# Shaping a helical minibinder against a thermonuclease

We began with a 76-residue minibinder that lay against a Bacteroidota thermonuclease mainly through its second helix, with some support from its first. Every structure and binding outcome here came from computation, not from experiment.

Target sequence: MKKIIVSILFLTAFTAAFSQEEARVMKVKDGDTYVLKTTAKEHTIRLLNVDAPELNQHWGFNSWLNVKALILGKVVKFEVLKTDVYGRELAMVYVDGQRLDEILIANGWAWHYINFDTDARLEDLMRKASSERKGLWECGAEKVCPPWLFRKYNARNRYRFCKGCIATKK

Starting binder: SAEAVRILIEILKQMVEGLRELLQAIAEEAEEAEDEGDEEDAEEAQELMEAVEEVLEIITVLLKELQEIKEELEKQ

Predicted structure:
């Protein structure tokens, strides 16, 4: 079993290092999950380093709509770093030479999520987005919670801690 | 038609607003029950809030689907 696990990790890392590929964005399922089509096949990827609000969470619909407007139909570069047990590929994505994870975090479209190690640059981008009240931070940090807590809370705790704000139309 | 889909989207957005107001009211009743030590009423409120949240989730998925349909119709 250890040999199989090591072989799988080595193969995945080797493939990712040599298989940075171009693909067309065919679908944006939510803020951090996309269907990409290469010349060979379709890939369902999960964007590395972020966790976007759930669709029914504060700013979740907005996150999905903004990411879709940014990337749907575009040709992007991506690099798979890991495949999860459900066959989804955890990947870096680059749009016009820019890291997509940085774009999402800097605009307040997603939280920084630590997949491996803390990324000081992504943490700085998130702090700046929060201080500038961008996107999901629009009414301050007090009533927002990360999606991984939103998914675990019961309804009363979601109301207490993940309420967000009602954007007032002006 | 794209116009019919746009109207449905607006109706569903208004339903979301109303259900959020309902959640607020139920949450206030749950807090009163907790303050009075009425754990049975607080638990019933929790179950109702979860049911309302399930409806909100369904409506939000439908809004997403309708947005995509609207965009597809606008390409034609």
């Amino acid at each position: 079993m250890k040999k199989i696990i090591v072989s799988i990790l080595f193969l995945t890392a080797f493939t990712a290092a040599f298989s940075q590929e171009e693909a067309r964005v065919m679908k944006v399922k939510d803020g951090d999950t996309y269907v990409l089509k290469t010349t060979a096949k379709e890939h369902t990827i999960r964007l590395l380093n972020v966790d976007a609000p759930e669709l029914n969470q504060h700013w979740g619909f907005n996150s999905w709509l903004n990411v879709k407007a940014l990337i749907l139909g575009k040709v992007v570069k991506f690099e798979v770093l890991k495949t999860d047990v459900y066959g989804r590929e955890l990947a870096m994505v680059y749009v016009d030479g820019q890291r997509l994870d940085e774009i999402l975090i800097a605009n307040g479209w997603a939280w920084h999520y630590i997949n491996f190690d803390t990324d000081a640059r992504l943490e700085d981008l998130m702090r700046k987005a929060s201080s500038e009240r961008k996107g999901l931070w629009e009414c301050g940090a007090e009533k927002v919670c990360p999606p991984w807590l939103f998914r675990k809370y019961n309804a009363r705790n979601r109301y207490r801690f993940c309420k967000g704000c009602i954007a007032t139309k002006k | 038609s794209a116009e019919a889909v746009r109207i449905l989207i607006e109706i569903l957005k208004q339903m979301v607003e109303g259900l959020r107001e309902l959640l607020q009211a139920i949450a206030e009743e749950a807090e009163e029950a907790e303050d009075e030590g009425d754990e049975e009423d607080a638990e019933e409120a929790q179950e109702l809030m979860e049911a309302v949240e399930e409806v909100l989730e369904i409506i939000t998925v439908l809004l997403k689907e309708l947005q995509e349909i609207k965009e597809e119709l606008e390409k034609q």

At one end of the interface, binder Ala27, Ala30, Glu34, Gln46, Met49 and Glu53 gathered around a target helix bearing Arg156, Arg158, Tyr159 and Arg160. At the other, the binder's stretch from Thr60 to Glu71 crossed target Leu55, Phe61, Trp64, Leu65 and Lys68. All substitutions were made in the binder, each time in the running best, which at first was this design.

## 1. Positions 20, 50, 64 and 71

Engineered together, lysine in place of Arg20, asparagine in place of Glu50, tyrosine in place of Lys64 and alanine in place of Glu71 greatly loosened predicted binding, leaving no reliable pose. Lys64 had hydrogen-bonded to the backbone of target Lys29, and Glu71 had paired with target Lys68, while the other two made little contact. Either loss could have mattered.

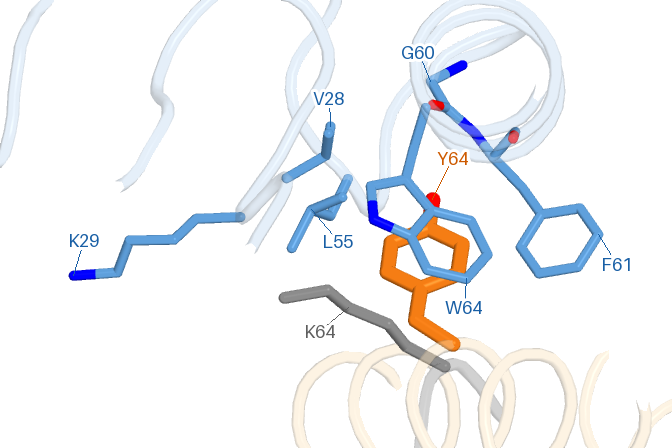
Tyrosine (orange) in place of binder Lys64 (gray), near target Lys29, Leu55, Phe61 and Trp64 (blue). In every panel, a dashed line is a polar contact in that particular model; the text counts only contacts that most of the models share.

## 2. Position 64

Glutamate in place of Lys64 weakened predicted binding, and the docking became uncertain. Besides its hydrogen bond, the lysine had rested against target Leu55 and Trp64. Glutamate is shorter and cannot donate that bond, which may explain the loss.

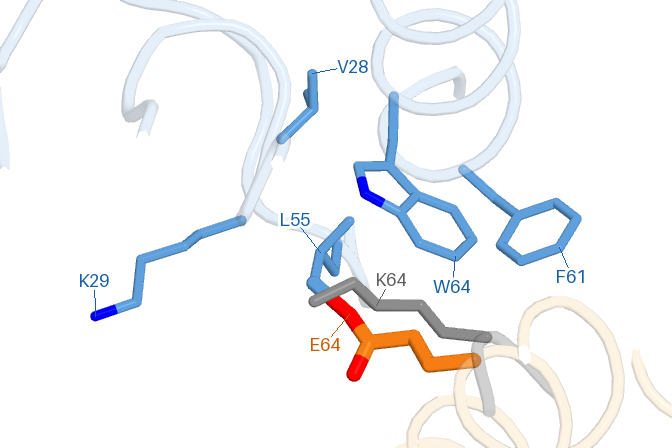
Glutamate in place of binder Lys64, near target Lys29, Leu55 and Trp64.

## 3. Position 53

With lysine in place of Glu53, the target was predicted to be engaged far worse, with no dependable placement. This second-helix glutamate had formed a salt bridge with target Arg158, so reversing its charge probably turned attraction into repulsion.

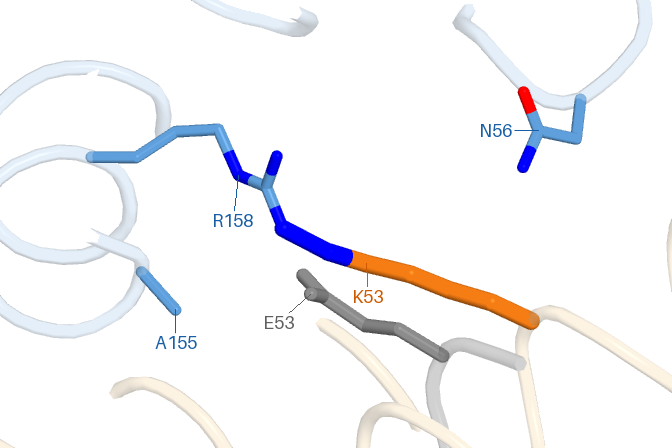
Lysine in place of binder Glu53, near target Asn56, Ala155 and Arg158.

## 4. Positions 34, 57, 64 and 68

Built into the running best, tyrosine in place of Glu34, serine in place of Glu57, asparagine in place of Lys64 and arginine in place of Glu68 sharply loosened modelled binding. No convincing complex emerged. Glu34 had paired with target Arg156 and Arg160, and stripping acids from beside this basic surface plausibly hurt, though no substitution could be singled out.

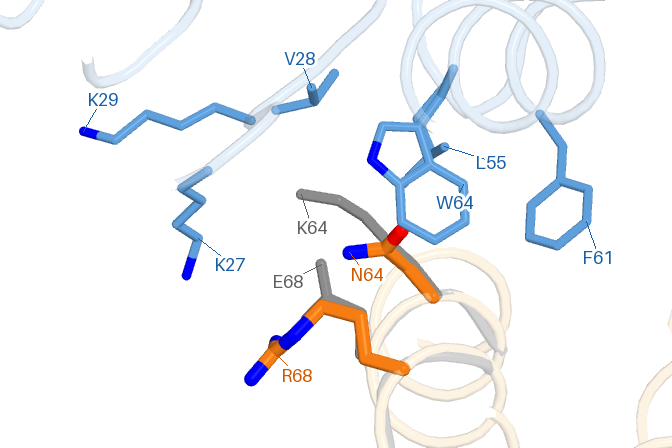
Asparagine and arginine in place of binder Lys64 and Glu68, overlaid on the earlier pose near target Lys27, Lys29 and Trp64.

## 5. Positions 24, 30, 53 and 68

Isoleucine in place of Gln24, glutamine in place of Ala30, valine in place of Glu53 and phenylalanine in place of Glu68 greatly weakened computed binding and left the pose unresolved. Valine could not keep the salt bridge to target Arg158, one possible cause among several.

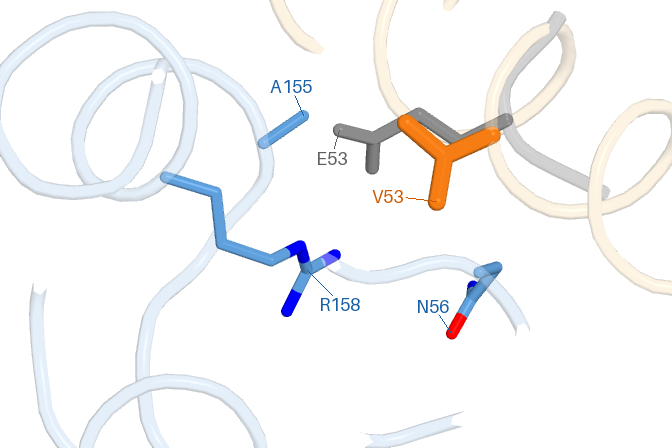
Valine in place of binder Glu53, overlaid on the earlier pose near target Ala155 and Arg158.

## 6. Position 71

With arginine in place of Glu71, predicted engagement was far worse, and the binder found no clear seat. Late in the second helix, a salt bridge with target Lys68 had presumably given way to repulsion between positive charges.

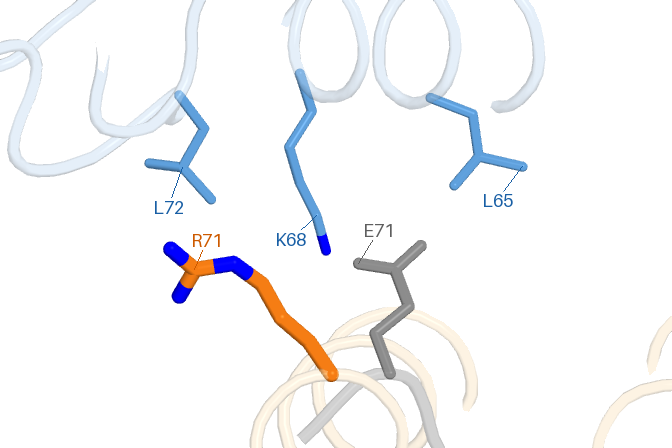
Arginine in place of binder Glu71, near target Leu65, Lys68 and Leu72.

## 7. Position 71

Lysine in place of Glu71 severely weakened predicted binding, again without a trustworthy pose. Both bases fared alike opposite target Lys68, which pointed to charge more than shape.

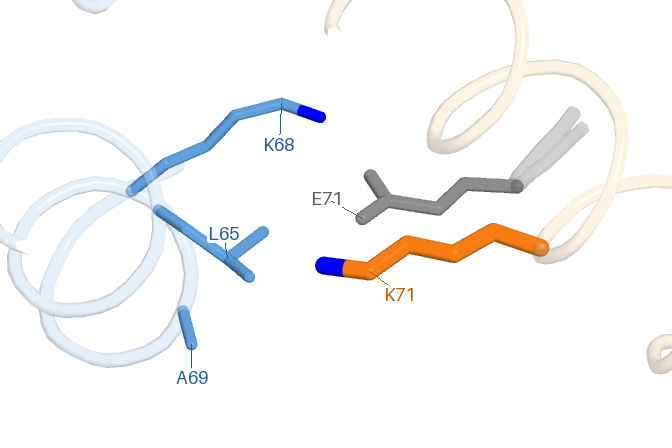
Lysine in place of binder Glu71, near target Leu65 and Lys68.

## 8. Positions 42, 46, 50 and 68

Introduced together, tryptophan in place of Ala42, isoleucine in place of Gln46, tryptophan in place of Glu50 and valine in place of Glu68 greatly loosened predicted binding. The placement became doubtful. Isoleucine could not reproduce Gln46's hydrogen bond to the backbone of target Arg156, and the tryptophans may have crowded spots that had only grazed the target.

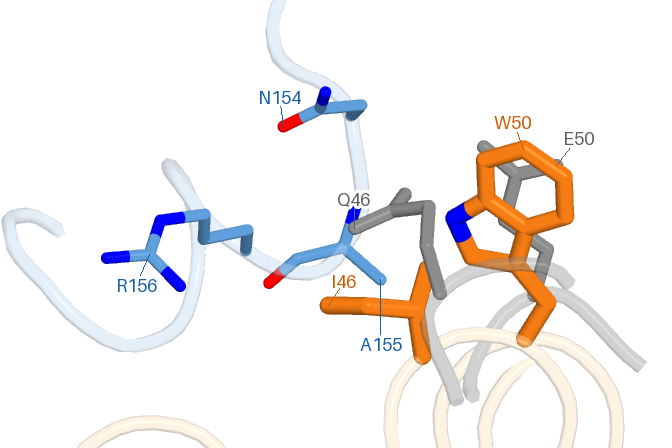
Isoleucine and tryptophan in place of binder Gln46 and Glu50, near target Asn154, Ala155 and Arg156.

## 9. Positions 46, 53, 57 and 61

Asparagine in place of Gln46, arginine in place of Glu53, valine in place of Glu57 and serine in place of Val61 sharply weakened modelled binding, with no settled pose. A positive charge again faced target Arg158, a likely contributor given the earlier lysine at position 53.

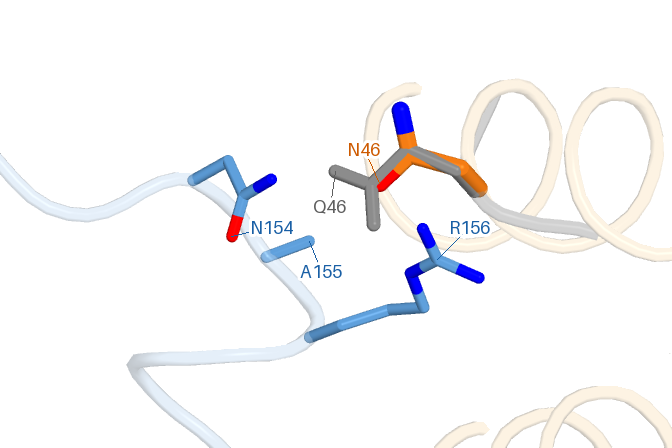
Asparagine in place of binder Gln46, overlaid on the earlier pose near target Asn154 and Arg156.

## 10. Position 68

With lysine in place of binder Glu68, computed engagement was far worse and the docking unreliable. The glutamate had leaned on target Trp64, as lysine might also do, so that contact did not explain the result. Repulsion from the basic target was one possibility.

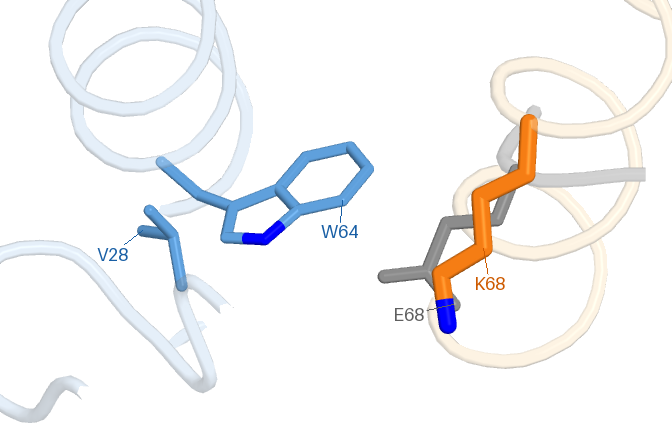
Lysine in place of binder Glu68, near target Val28 and Trp64.

## 11. Position 63

Alanine in place of Leu63 improved predicted binding, and this variant became the running best. Both side chains touched target Phe61. Elsewhere, binder Gln24 reached target Lys163 and binder Glu39 paired with target Arg156, while Glu53 left target Ala155. The smaller residue may have let the helices settle differently.

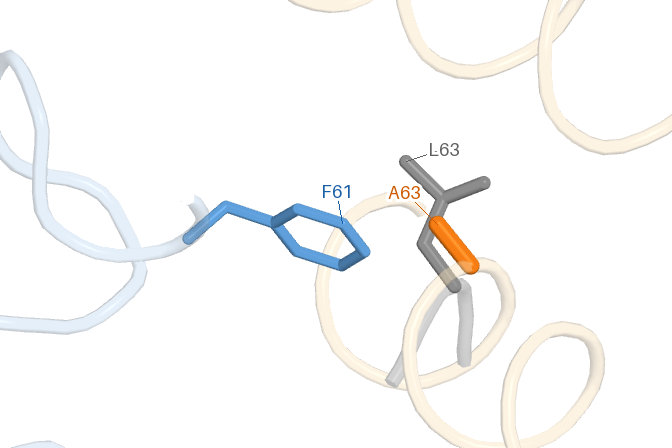
Alanine in place of binder Leu63, beside target Phe61.

## 12. Position 24

Engineered into the running best, glycine in place of Gln24 loosened predicted binding. This first-helix position lost target Lys163 and merely brushed target Tyr159, while binder Glu39 and Gln46 lost polar links to target Arg156. Glycine probably cost both packing and helix stability.

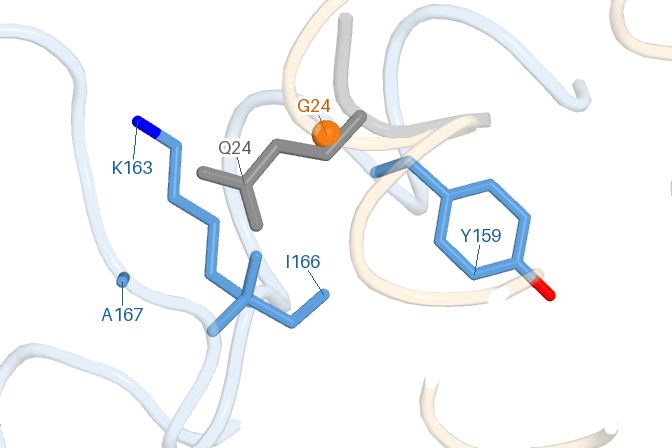
Glycine in place of binder Gln24, near target Tyr159, Lys163 and Ile166.

## 13. Position 24

Valine in place of Gln24 greatly improved predicted binding and was carried forward. Where glutamine had met only target Lys163, valine also nestled against target Tyr159 and Ile166. The ring, the isoleucine and the lysine's carbon chain apparently offered a patch suited to a compact hydrophobic residue. Binder Glu28 also gained a hydrogen bond to the backbone of target Lys169.

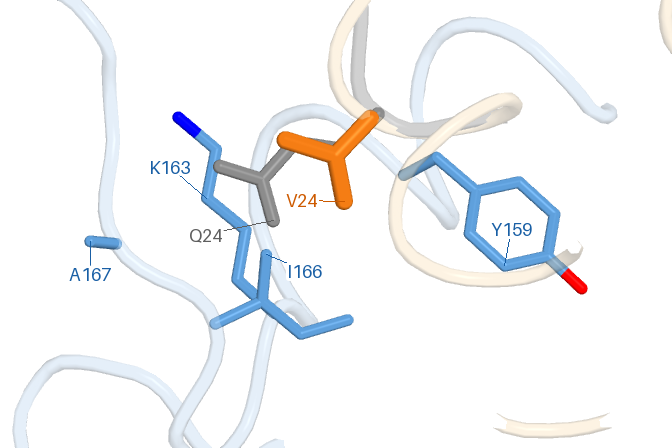
Valine in place of binder Gln24, near target Tyr159, Lys163 and Ile166.

## 14. Positions 24, 29, 34 and 63

With leucine in place of Val24, aspartate in place of Glu29, glutamine in place of Glu34 and aspartate in place of Ala63, predicted engagement was far worse, and no credible pose remained. Glu29 had made no lasting contact. Likelier causes were extra bulk at 24, lost salt bridges at 34, or a charge against target Phe61.

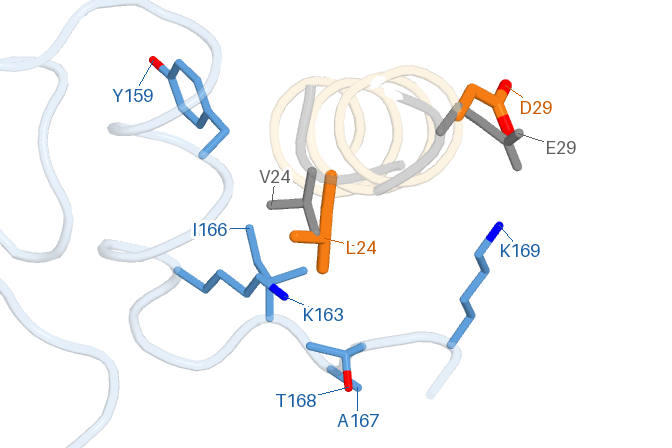
Leucine and aspartate in place of binder Val24 and Glu29, overlaid on the earlier pose near target Tyr159, Lys163 and Ile166.

## 15. Position 31

Built into the running best, aspartate in place of Glu31 roughly preserved predicted binding and was not kept. Glutamate had touched target Arg160 and paired with target Lys170, whereas the shorter acid paired with target Arg156 and Arg160. Binder Ala30 gained a backbone hydrogen bond to Arg156, but Gln46 lost contacts there, so gains and losses seemingly cancelled.

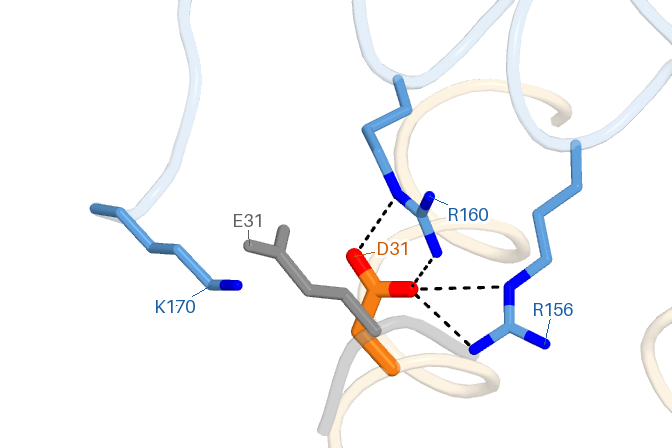
Aspartate in place of binder Glu31, near target Arg156, Arg160 and Lys170.

## 16. Position 23

Glycine in place of Leu23 weakened modelled binding. Leucine had lain against target Tyr159, which glycine hardly reached. Binder Ala27 also lost that ring, and a new contact from binder Leu56 apparently could not compensate.

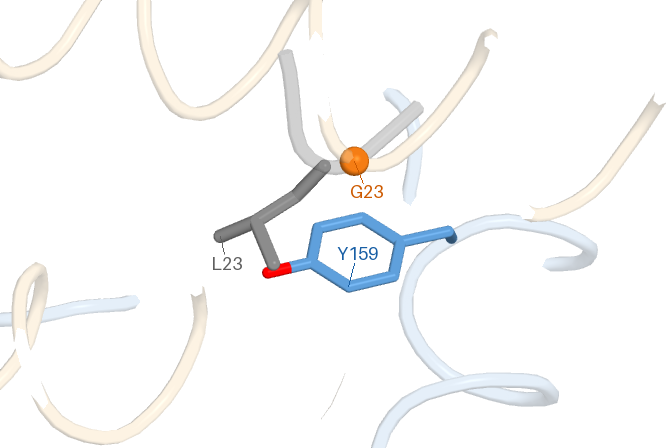
Glycine in place of binder Leu23, beside target Tyr159.

## 17. Positions 13, 31, 46 and 49

With arginine in place of Lys13, aspartate in place of Glu31, glutamate in place of Gln46 and leucine in place of Met49, the target was predicted to be engaged better, and all four were kept. Arg13 newly reached target Phe61. Asp31 paired with target Arg156 and Arg160, while Glu46 traded hydrogen bonds for a salt bridge to Arg156. Leu49 retained Arg156 but gave up target Ala155 and Tyr159, and binder Glu34 released Arg160. More negative charge around Arg156 may have helped, but no substitution could claim the credit, and Asp31 alone had been neutral.

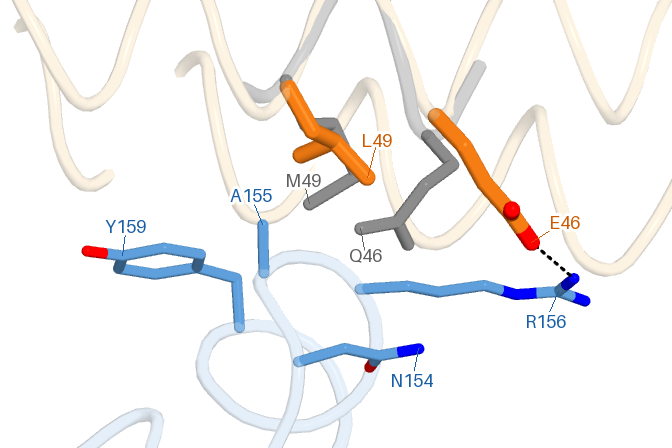
Glutamate and leucine in place of binder Gln46 and Met49, near target Ala155, Arg156 and Tyr159.

## What the target wanted

That variant was the overall best, with predicted binding far better than at the start. It carried Arg13, Val24, Asp31, Glu46, Leu49 and Ala63.

Final binder: SAEAVRILIEILRQMVEGLRELLVAIAEEADEAEDEGDEEDAEEAEELLEAVEEVLEIITVLAKELQEIKEELEKQ

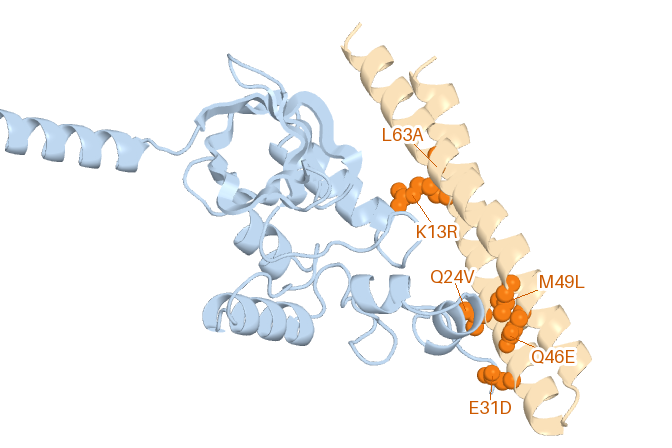
The final complex, with the target pale blue, the binder pale orange and the substituted side chains as orange spheres.

The predictions favored acids facing the target's bases: binder Glu53 at target Arg158, Glu71 at target Lys68, and Asp31, Glu34 and Glu46 around target Arg156. They favored hydrophobic cover for target Tyr159 from binder Leu23 and Val24, with the valine also reaching target Ile166. Larger hydrophobic residues at 24 appeared only alongside other substitutions and could not be judged. On the second helix, the predictions preferred a small alanine at 63 against target Phe61, with binder Lys64 and Glu68 retained beside target Trp64. They argued against glycine at binder positions 23 and 24, an acid at 64 and, most strongly, a positive charge at 53, 68 or 71.